# Designing a nanobody against a DUF2007 protein

The target was a DUF2007 domain-containing protein from Thermithiobacillus, possibly a single domain of it.

Target sequence: MRKIYQAANLFEAQILRDRLEAAHLRAEVFNAHAHSAAGALPVTEIYPEVWILEDNDWDLALRVLGEYQAELQAGNQCERRCQKCGEMVPGNFASCWNCGTELAEDC

Starting nanobody, numbered sequentially along the chain: QVQLQESGGGLVQPGGSLRLSCAASGSISSMLLLGWYRQAPGKQRELVAAILIGGTTHYADSVKGRFTISRDNAKNTVYLQMNSLKPEDTAVYYCTAIEYGSNESYWGQGTQVTVSS

The predicted pose of the binder on its target:
């Protein structure tokens, strides 16, 4: 198993997990606090994690994640050019999705 | 900060329909995620439906084809149209939103939906 994503909230994590399963990639959400489900809705202090159960699915899972993140950003039309590798990145990203470099320009 | 208030719950027979509304005290047009969760007695809360900021919708497998999520940005309201209701849909339904940028989450107090003959 490998962690592919740490979500800011359970809502985001569950949608991603469902997208991965729709692509026939086995995935689970951890830190959803299934053991504490009788309590309040998601704890903001503990971040949900999305894990890929089959390591061989990693490259396909990254493509699904990238498509999902693009859907979350469809309302943002500006793009930023990474100063290190030249990749065009959606303007709401703080870091380049290709090389990880922190982007210097804002939209 | 945004306050969410659900309405439209109630008692309905199997096969019936209900429309839930979620009124927000502020703008919903820029929310990262808008949606509905439900929790039945003795069960974990589960995601029912969502609208992503780009307009794409998402549904749990158990409600696909029966439920439709929508929004009216001018009224700052999210809707859940529930058709062909089953006893298994009995739950408290919660409206929820995630604010873009801050990732702050907002939750309503819930509305009871009971499907019983």
């Amino acid at each position: 198993m490998r962690k592919i994503y740490q979500a800011a909230n359970l809502f985001e994590a569950q949608i991603l997990r469902d997208r991965l399963e729709a692509a026939h990639l086995r995935a689970e959400v951890f830190n959803a606090h299934a053991h504490s489900a009788a309590g309040a809705l998601p704890v903001t202090e503990i971040y949900p994690e999305v894990w890929i159960l089959e390591d061989n699915d990693w490259d396909l899972a990254l493509r699904v994640l990238g498509e999902y993140q693009a859907e979350l950003q469809a309302g943002n039309q500006c793009e930023r050019r990474c100063q290190k590798c030249g990749e065009m990145v959606p303007g709401n990203f703080a870091s380049c999705w290709n090389c990880g470099t922190e982007l210097a320009e804002d939209c | 900060q945004v306050q969410l208030q659900e309405s439209g719950g109630g008692l309905v027979q199997p096969g019936g329909s209900l429309r839930l509304s979620c009124a927000a005290s502020g703008s919903i047009s820029s929310m990262l995620l808008l949606g509905w969760y439900r929790q039945a007695p003795g069960k974990q809360r589960e995601l029912v439906a969502a609208i992503l900021i780009g307009g794409t919708t998402h549904y749990a497998d158990s409600v696909k084809g029966r439920f439709t999520i929508s929004r009216d940005n001018a009224k700052n309201t999210v809707y859940l149209q529930m058709n062909s209701l089953k006893p298994e849909d009995t739950a408290v339904y919660y409206c929820t939103a995630i604010e873009y940028g801050s990732n702050e989450s907002y939750w309503g107090q819930g509305t009871q939906v009971t499907v019983s003959s």

All structures and binding outcomes here were computed predictions, and none was measured.

## p.Ile98Phe

In the starting design, our first template, CDR3 residue Ile98 lay against target Asn9 and Phe11. Changing it to phenylalanine left the predicted stability of the complex about the same, so the template stayed. The ring met target Ala8 and Asn9 but lost Phe11. The pose shifted, and binder Thr56 and Ser105 gained hydrogen bonds to target Glu71 and Asn9, respectively. Gains and losses may have cancelled.

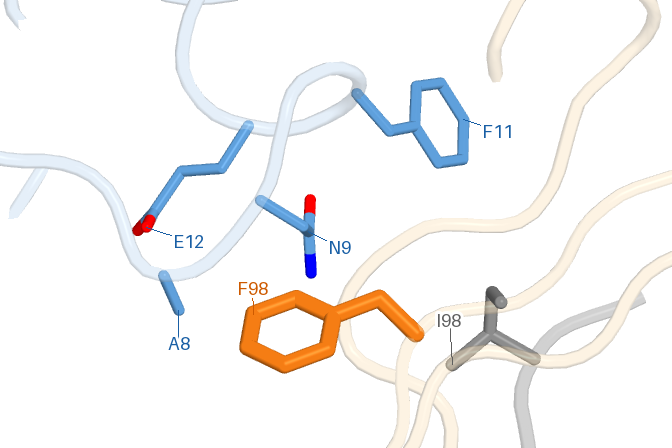
p.Ile98Phe near target Ala8, Asn9 and Phe11, with the old side chain gray, the new one orange and target residues blue. Only one of the repeated predictions is pictured each time, with dashes for its possible hydrogen bonds; some don't hold up in repeat predictions, and the text doesn't count them.

## p.Leu32Arg, p.Leu52Ala and p.Ile53Ala

Leu32 in CDR1 and Leu52 and Ile53 in CDR2 all touched target Leu72, and Leu52 also reached Tyr68 and Glu71. Together these changes were a predicted setback for binding. The candidate could not be placed reliably on the target, plausibly because it had lost so much hydrophobic cover around Leu72.

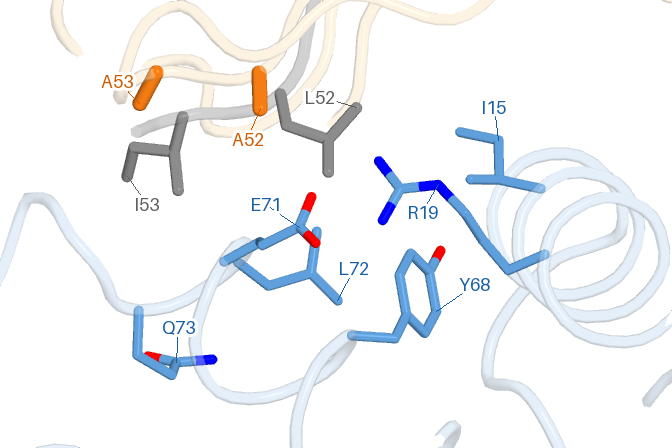
p.Leu52Ala and p.Ile53Ala laid onto the earlier pose, near target Tyr68, Glu71 and Leu72.

## p.Gly54Asp

Gly54 in CDR2 just grazed target Glu71. In the modelled complex, the aspartate variant bound less favorably than the template. No trustworthy pose emerged, but repulsion between neighboring carboxylates would be a reasonable explanation.

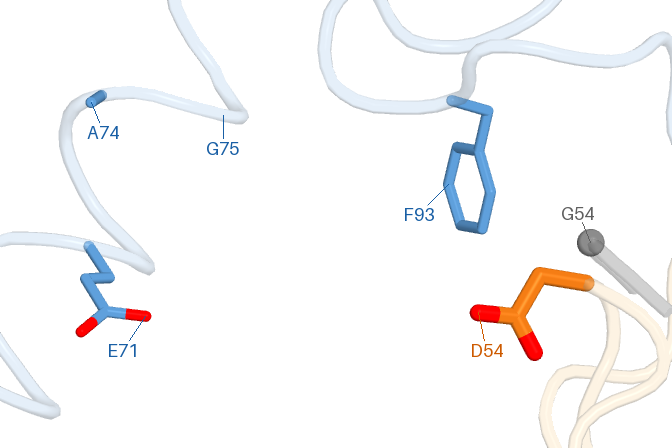
p.Gly54Asp near target Glu71 and Ala74.

## p.Ala50Leu, p.Leu52Asn and p.Thr56Asp

Within CDR2, Ala50 rested on target Phe11, Leu52 on Tyr68, Glu71 and Leu72, and Thr56 on Glu71. The combination was predicted to destabilize the complex and gave no dependable pose. Crowding at Phe11, a polar amide on a hydrophobic patch and an acid beside Glu71 could each have contributed.

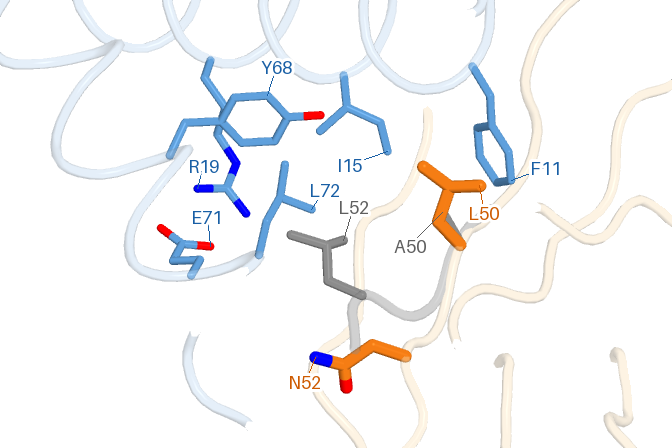
p.Ala50Leu and p.Leu52Asn laid onto the earlier pose, near target Phe11, Tyr68 and Leu72.

## p.Gly54Ser, p.His58Asn and p.Asn103Leu

Gly54 skimmed target Glu71, His58 in CDR2 touched Ile15 and hydrogen-bonded to Asp18, and Asn103 in CDR3 met Ala8. This set was a step back for predicted binding, with an uncertain pose. Losing the histidine's contacts may have mattered, but no single change could be blamed.

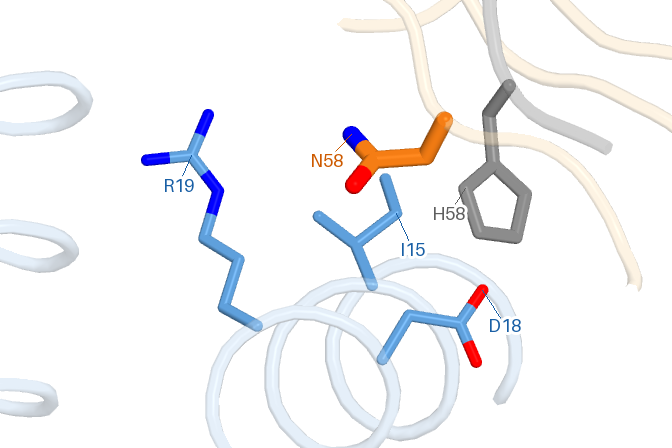
p.His58Asn near target Ile15, Asp18 and Arg19.

## p.Tyr100Leu

Tyr100 in CDR3 made only glancing contact with target Asn76. The leucine variant was computed to bind less favorably than the template and found no convincing placement. So marginal a contact did not explain the loss.

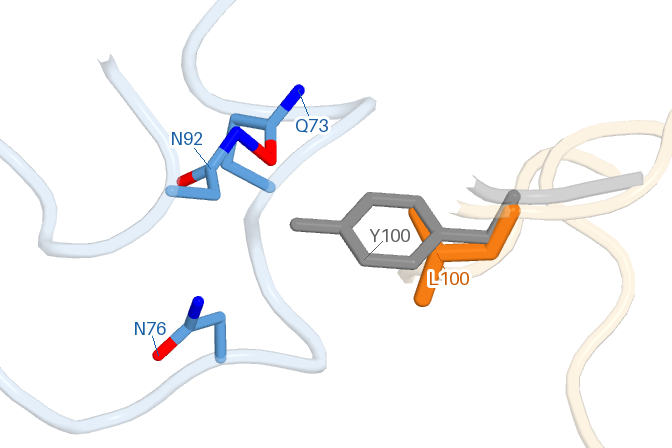
p.Tyr100Leu laid onto the earlier pose, near target Gln73, Asn76 and Asn92.

## p.Gly35Asn and p.Ile98Arg

Gly35 in CDR1 brushed target Phe11, while Ile98 touched Phe11 and Asn9. The pair destabilized the predicted complex, leaving the pose unresolved. Both changes added polar bulk near Phe11, where there may have been little room for it.

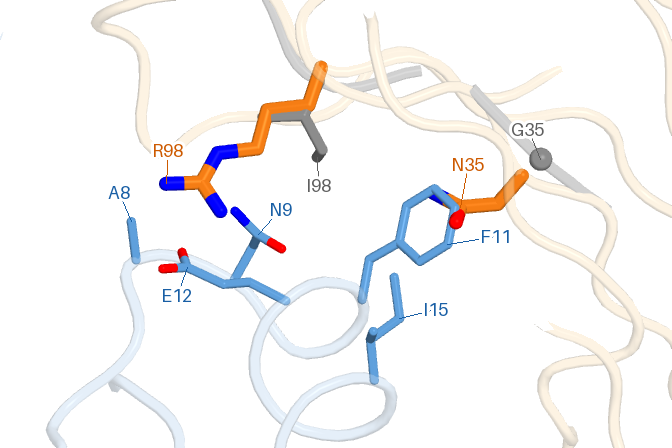
p.Gly35Asn and p.Ile98Arg laid onto the earlier pose, near target Asn9, Phe11 and Glu12.

## p.Ser105Thr

Ser105 in CDR3 had no consistent contact with the target. Threonine here was a setback for predicted binding, and the model settled on no reliable pose. The contacts offered no explanation.

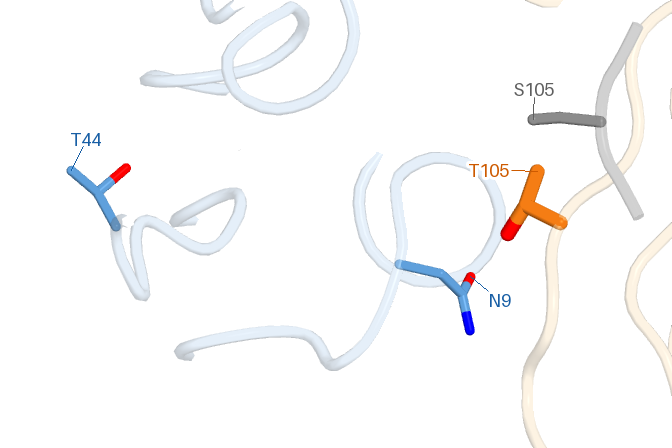
p.Ser105Thr near target Asn9 and Thr44.

## p.Ile98Thr

With none of the earlier changes retained, Ile98 still sat against target Asn9 and Phe11. The threonine variant bound more favorably in the model and became the template.

Thr98 gave up Phe11 and hydrogen-bonded to target Asn9. As the pose shifted, binder Ser105 also bonded to Asn9, and Ala50 reached target Ile15. Threonine keeps isoleucine's branched shape while offering a hydroxyl to the asparagine amide. The Ser105 bond had also appeared with Phe98 without a net gain, so the threonine's own bond was the likelier cause.

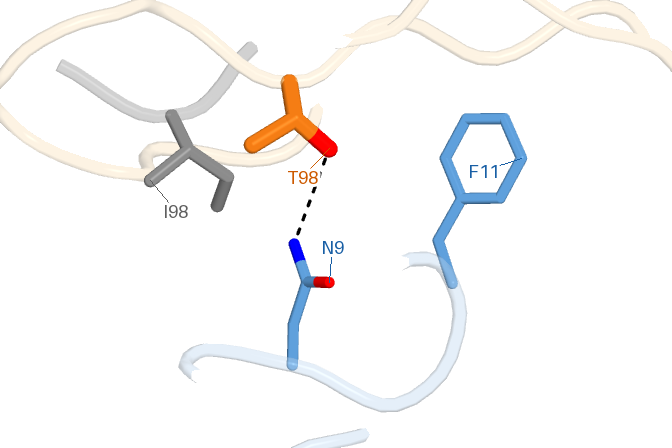
p.Ile98Thr near target Asn9 and Phe11.

## p.Leu32Val and p.Thr56Arg

Leu32 leaned on target Leu72, and Thr56 on Glu71. These changes were predicted to destabilize the complex and were dropped.

Val32 hardly reached Leu72. Arg56 formed a salt bridge with target Glu71 but also approached the like charge of Arg19. The pose moved: binder Leu33 gained target Leu72, and the CDR3 backbone bonded to target Asn9 and His35. However, the Thr98 hydrogen bond went, as did the contacts of binder His58 with Ile15 and Asn103 with Ala8. The salt bridge apparently could not make up for these costs.

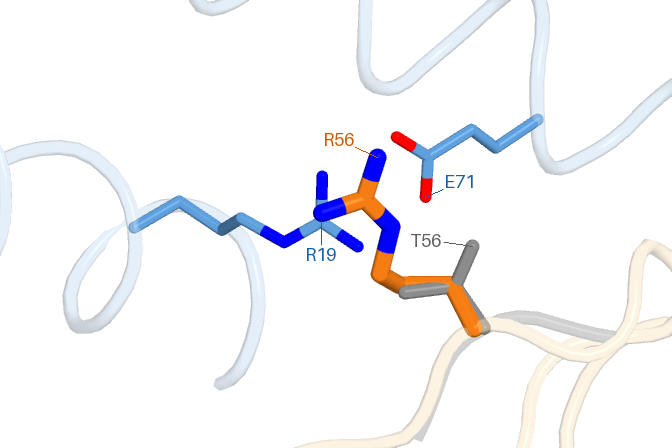
p.Thr56Arg near target Arg19 and Glu71, with the old binder laid onto the new pose.

## p.Leu52Ser and p.Thr98Ser

Leu52 covered target Tyr68, Glu71 and Leu72, and Thr98 bonded to Asn9. Introducing both serines was a large setback for predicted binding, with no credible pose. Serine at 98 kept a hydroxyl, so losing the leucine's nonpolar surface seemed the stronger suspect, though neither change was tested alone.

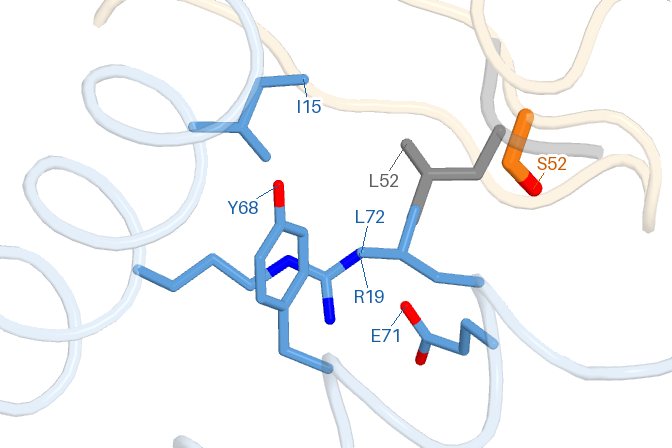
p.Leu52Ser laid onto the earlier pose, near target Tyr68, Glu71 and Leu72.

## p.Leu33Met and p.Thr98His

Leu33 in CDR1 nestled against target Phe11, Glu12 and Ile15, near the bond between Thr98 and target Asn9. This candidate was modelled to bind far less favorably than the template and could not be positioned with confidence. A longer, flexible methionine and a bulky imidazole may both have fitted this stretch poorly.

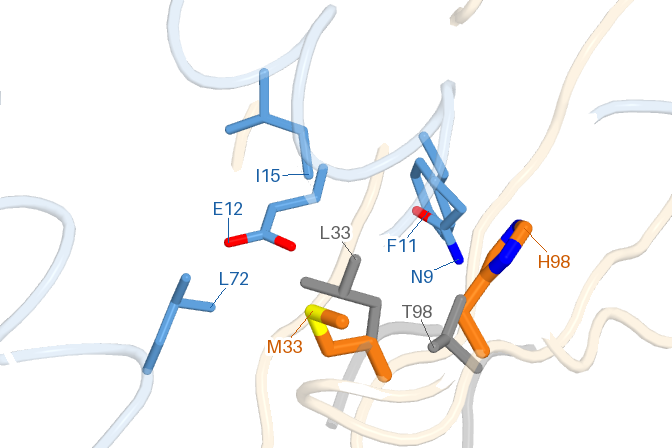
p.Leu33Met and p.Thr98His laid onto the earlier pose, near target Asn9, Phe11, Glu12 and Ile15.

## p.Ser27Phe and p.Gly54Ser

Ser27 in CDR1 made no lasting target contact, and Gly54 lightly touched target Glu71 and Ala74. The pair stabilized the predicted complex, and both were carried forward.

Phe27 still had no regular partner. Ser54 settled against target Glu71 and hydrogen-bonded to its backbone, including through its own main chain. A small, neutral donor plausibly suited a spot where aspartate had fared badly. The contacts pointed to Ser54, but it was never isolated, and it had also been part of an earlier losing combination.

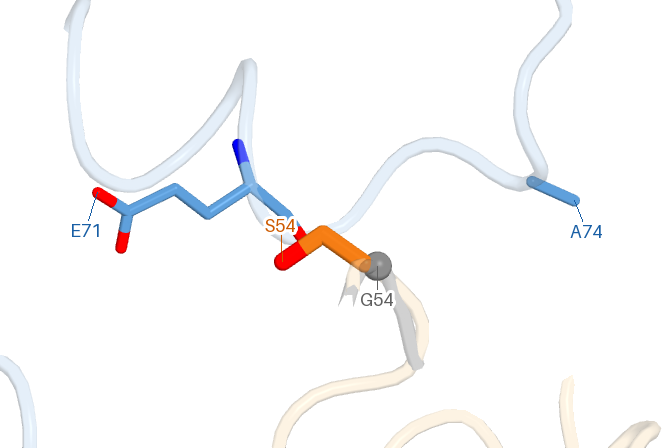
p.Gly54Ser near target Glu71 and Ala74.

## p.Leu32Ile

Leu32 still rested on target Leu72. Exchanging it for its isomer was a major setback for predicted binding.

Ile32 scarcely met Leu72, and binder Ser54 lost its bonds to the backbone of target Glu71. New contacts from binder Phe27 to target Cys99 and Gly100, and from Leu33 to Leu72, did not compensate. Like valine, isoleucine branches close to the backbone, which probably kept its bulk from where leucine had placed it.

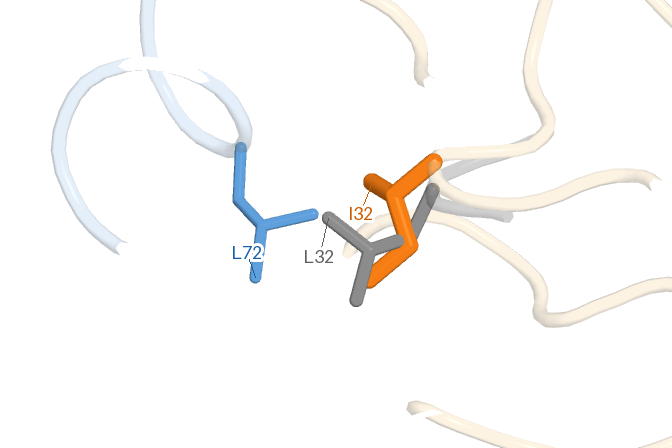
p.Leu32Ile near target Leu72, with the old binder laid onto the new pose.

## p.His58Glu and p.Tyr100Thr

His58 touched target Ile15 and bonded to Asp18, while Tyr100 now lay against target Ala74. In the calculations, this variant bound much less favorably than the template and had no well-defined pose. Glutamate would have faced Asp18 with a like charge, and removing the tyrosine, already costly with leucine, may have added to the loss.

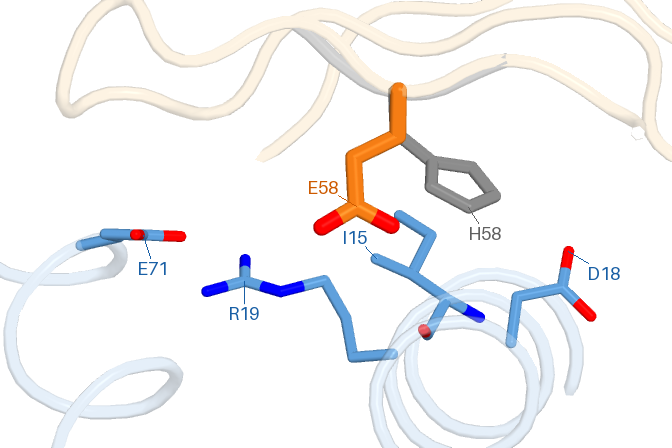
p.His58Glu laid onto the earlier pose, near target Ile15, Asp18 and Arg19.

## p.Ile53Val, p.Thr56Ser and p.Ser105Glu

Ile53 touched target Leu72 and Ala74, Thr56 touched Glu71, and Ser105 hydrogen-bonded to Asn9. Together the changes were predicted to stabilize the complex, and all entered the template.

Val53 kept Leu72, reached target Phe93 and made a main-chain hydrogen bond with Ala94. Ser56 bonded to target Glu71, as did Ser54, which gave up its bonds to that residue's backbone. Glu105 lay against Asn9 without the former bond. Binder Ser29 also bonded to the backbone of target Cys96, and framework Arg71 to target Ser95. The smaller CDR2 side chains may have let this target loop come closer, although credit could not be divided.

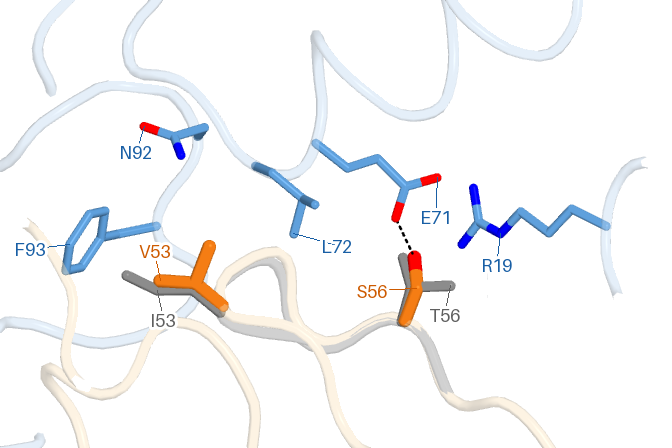
p.Ile53Val and p.Thr56Ser near target Glu71, Leu72 and Phe93, with the old binder laid onto the new pose.

## p.Leu33Ile and p.Thr98Asn

Leu33 contacted target Phe11, Glu12 and Ile15, and Thr98 still bonded to Asn9. The pair was a severe setback for predicted binding and was discarded.

Ile33 lost Glu12, and Asn98 touched Asn9 without bonding. Binder Tyr37 lost its bond to target Gln14, Ala50 left Phe11, and Leu52 left Tyr68. Binder Ser29 gained target Trp97 and Tyr37 gained Leu10, but the center of the interface seemed to have loosened.

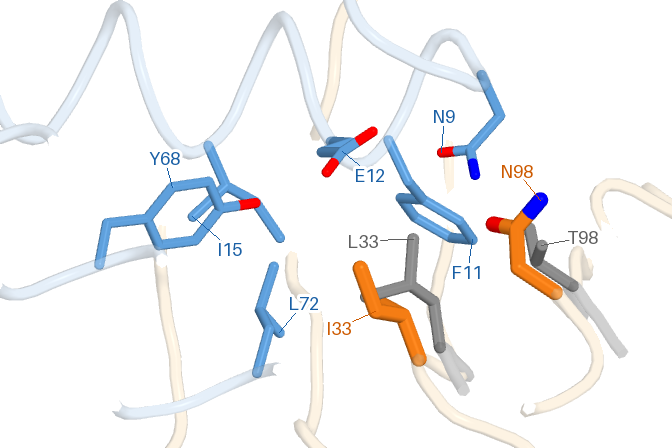
p.Leu33Ile and p.Thr98Asn near target Asn9, Phe11, Glu12 and Ile15.

## p.Ser29Asp, p.Ser30Arg and p.Gly55Arg

In CDR1, Ser29 bonded to the backbone of target Cys96 and Ser30 touched Trp97, while Gly55 in CDR2 grazed target Ala94. The charged variant bound far less favorably in the model, so the template stood.

Asp29 only skimmed target Phe93 and Ser95, Arg30 lay against Phe93, and Arg55 found no stable partner. Binder Arg71 lost its bond to Ser95. This uncharged stretch of the target probably suited small serines better, and aspartate could not replace a hydroxyl as a hydrogen-bond donor.

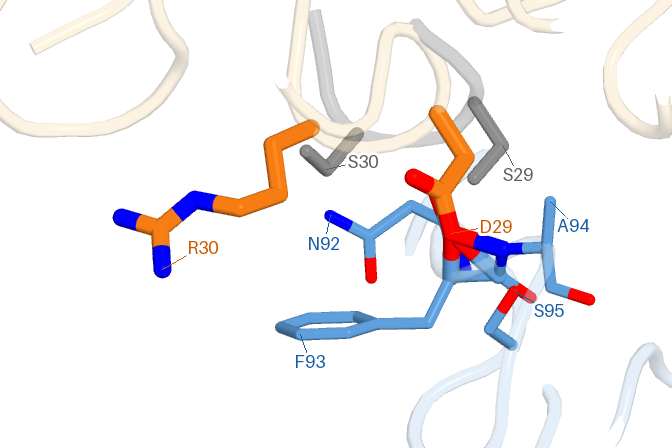
p.Ser29Asp and p.Ser30Arg near target Phe93, Ala94 and Ser95, with the old binder laid onto the new pose.

## The final design and what the target wanted

The best design carried p.Ser27Phe, p.Ile53Val, p.Gly54Ser, p.Thr56Ser, p.Ile98Thr and p.Ser105Glu. It was predicted to bind far better than the start, with a confidently modelled interface.

Final sequence: QVQLQESGGGLVQPGGSLRLSCAASGFISSMLLLGWYRQAPGKQRELVAAILVSGSTHYADSVKGRFTISRDNAKNTVYLQMNSLKPEDTAVYYCTATEYGSNEEYWGQGTQVTVSS

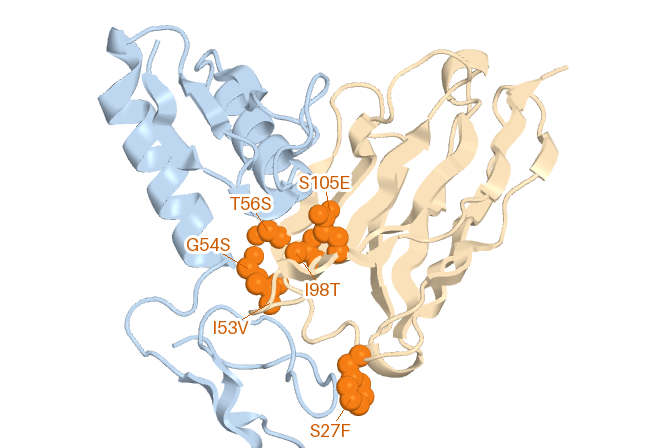
The final complex, with the target pale blue, the binder pale orange and side chains that differ from the start as orange spheres.

The predictions favored closely fitted, largely nonpolar cover over two helical patches of the target. Around Phe11 and Ile15, this came from binder Leu33, Tyr37, Leu47, Ala50 and Thr96. Around Tyr68 and Leu72, it came from binder Leu32, Leu52 and Val53. Shape mattered at position 32, where even isoleucine did much worse. Every replacement of Leu33 or Leu52 also lost, though always alongside other changes.

At the edges, the predictions favored hydrogen-bonding side chains: binder Thr98 for target Asn9, Tyr37 for Gln14, His58 for Asp18, and Ser54 and Ser56 for Glu71. The target loop from Phe93 to Glu102 extended the interface. It met binder Ser29, Ser30, Val53 and Tyr100, along with framework Asn73 and Arg71, the latter forming a salt bridge with Glu102.

The predictions argued against acids facing target Glu71 or Asp18, arginine close to target Arg19, and charges replacing the small binder residues beside that loop. They also disfavored polar substitutes for Leu52 and the loss of Tyr100. Many of these lessons came from combined changes, so the best supported were the ones isolated, notably threonine at 98 and leucine at 32.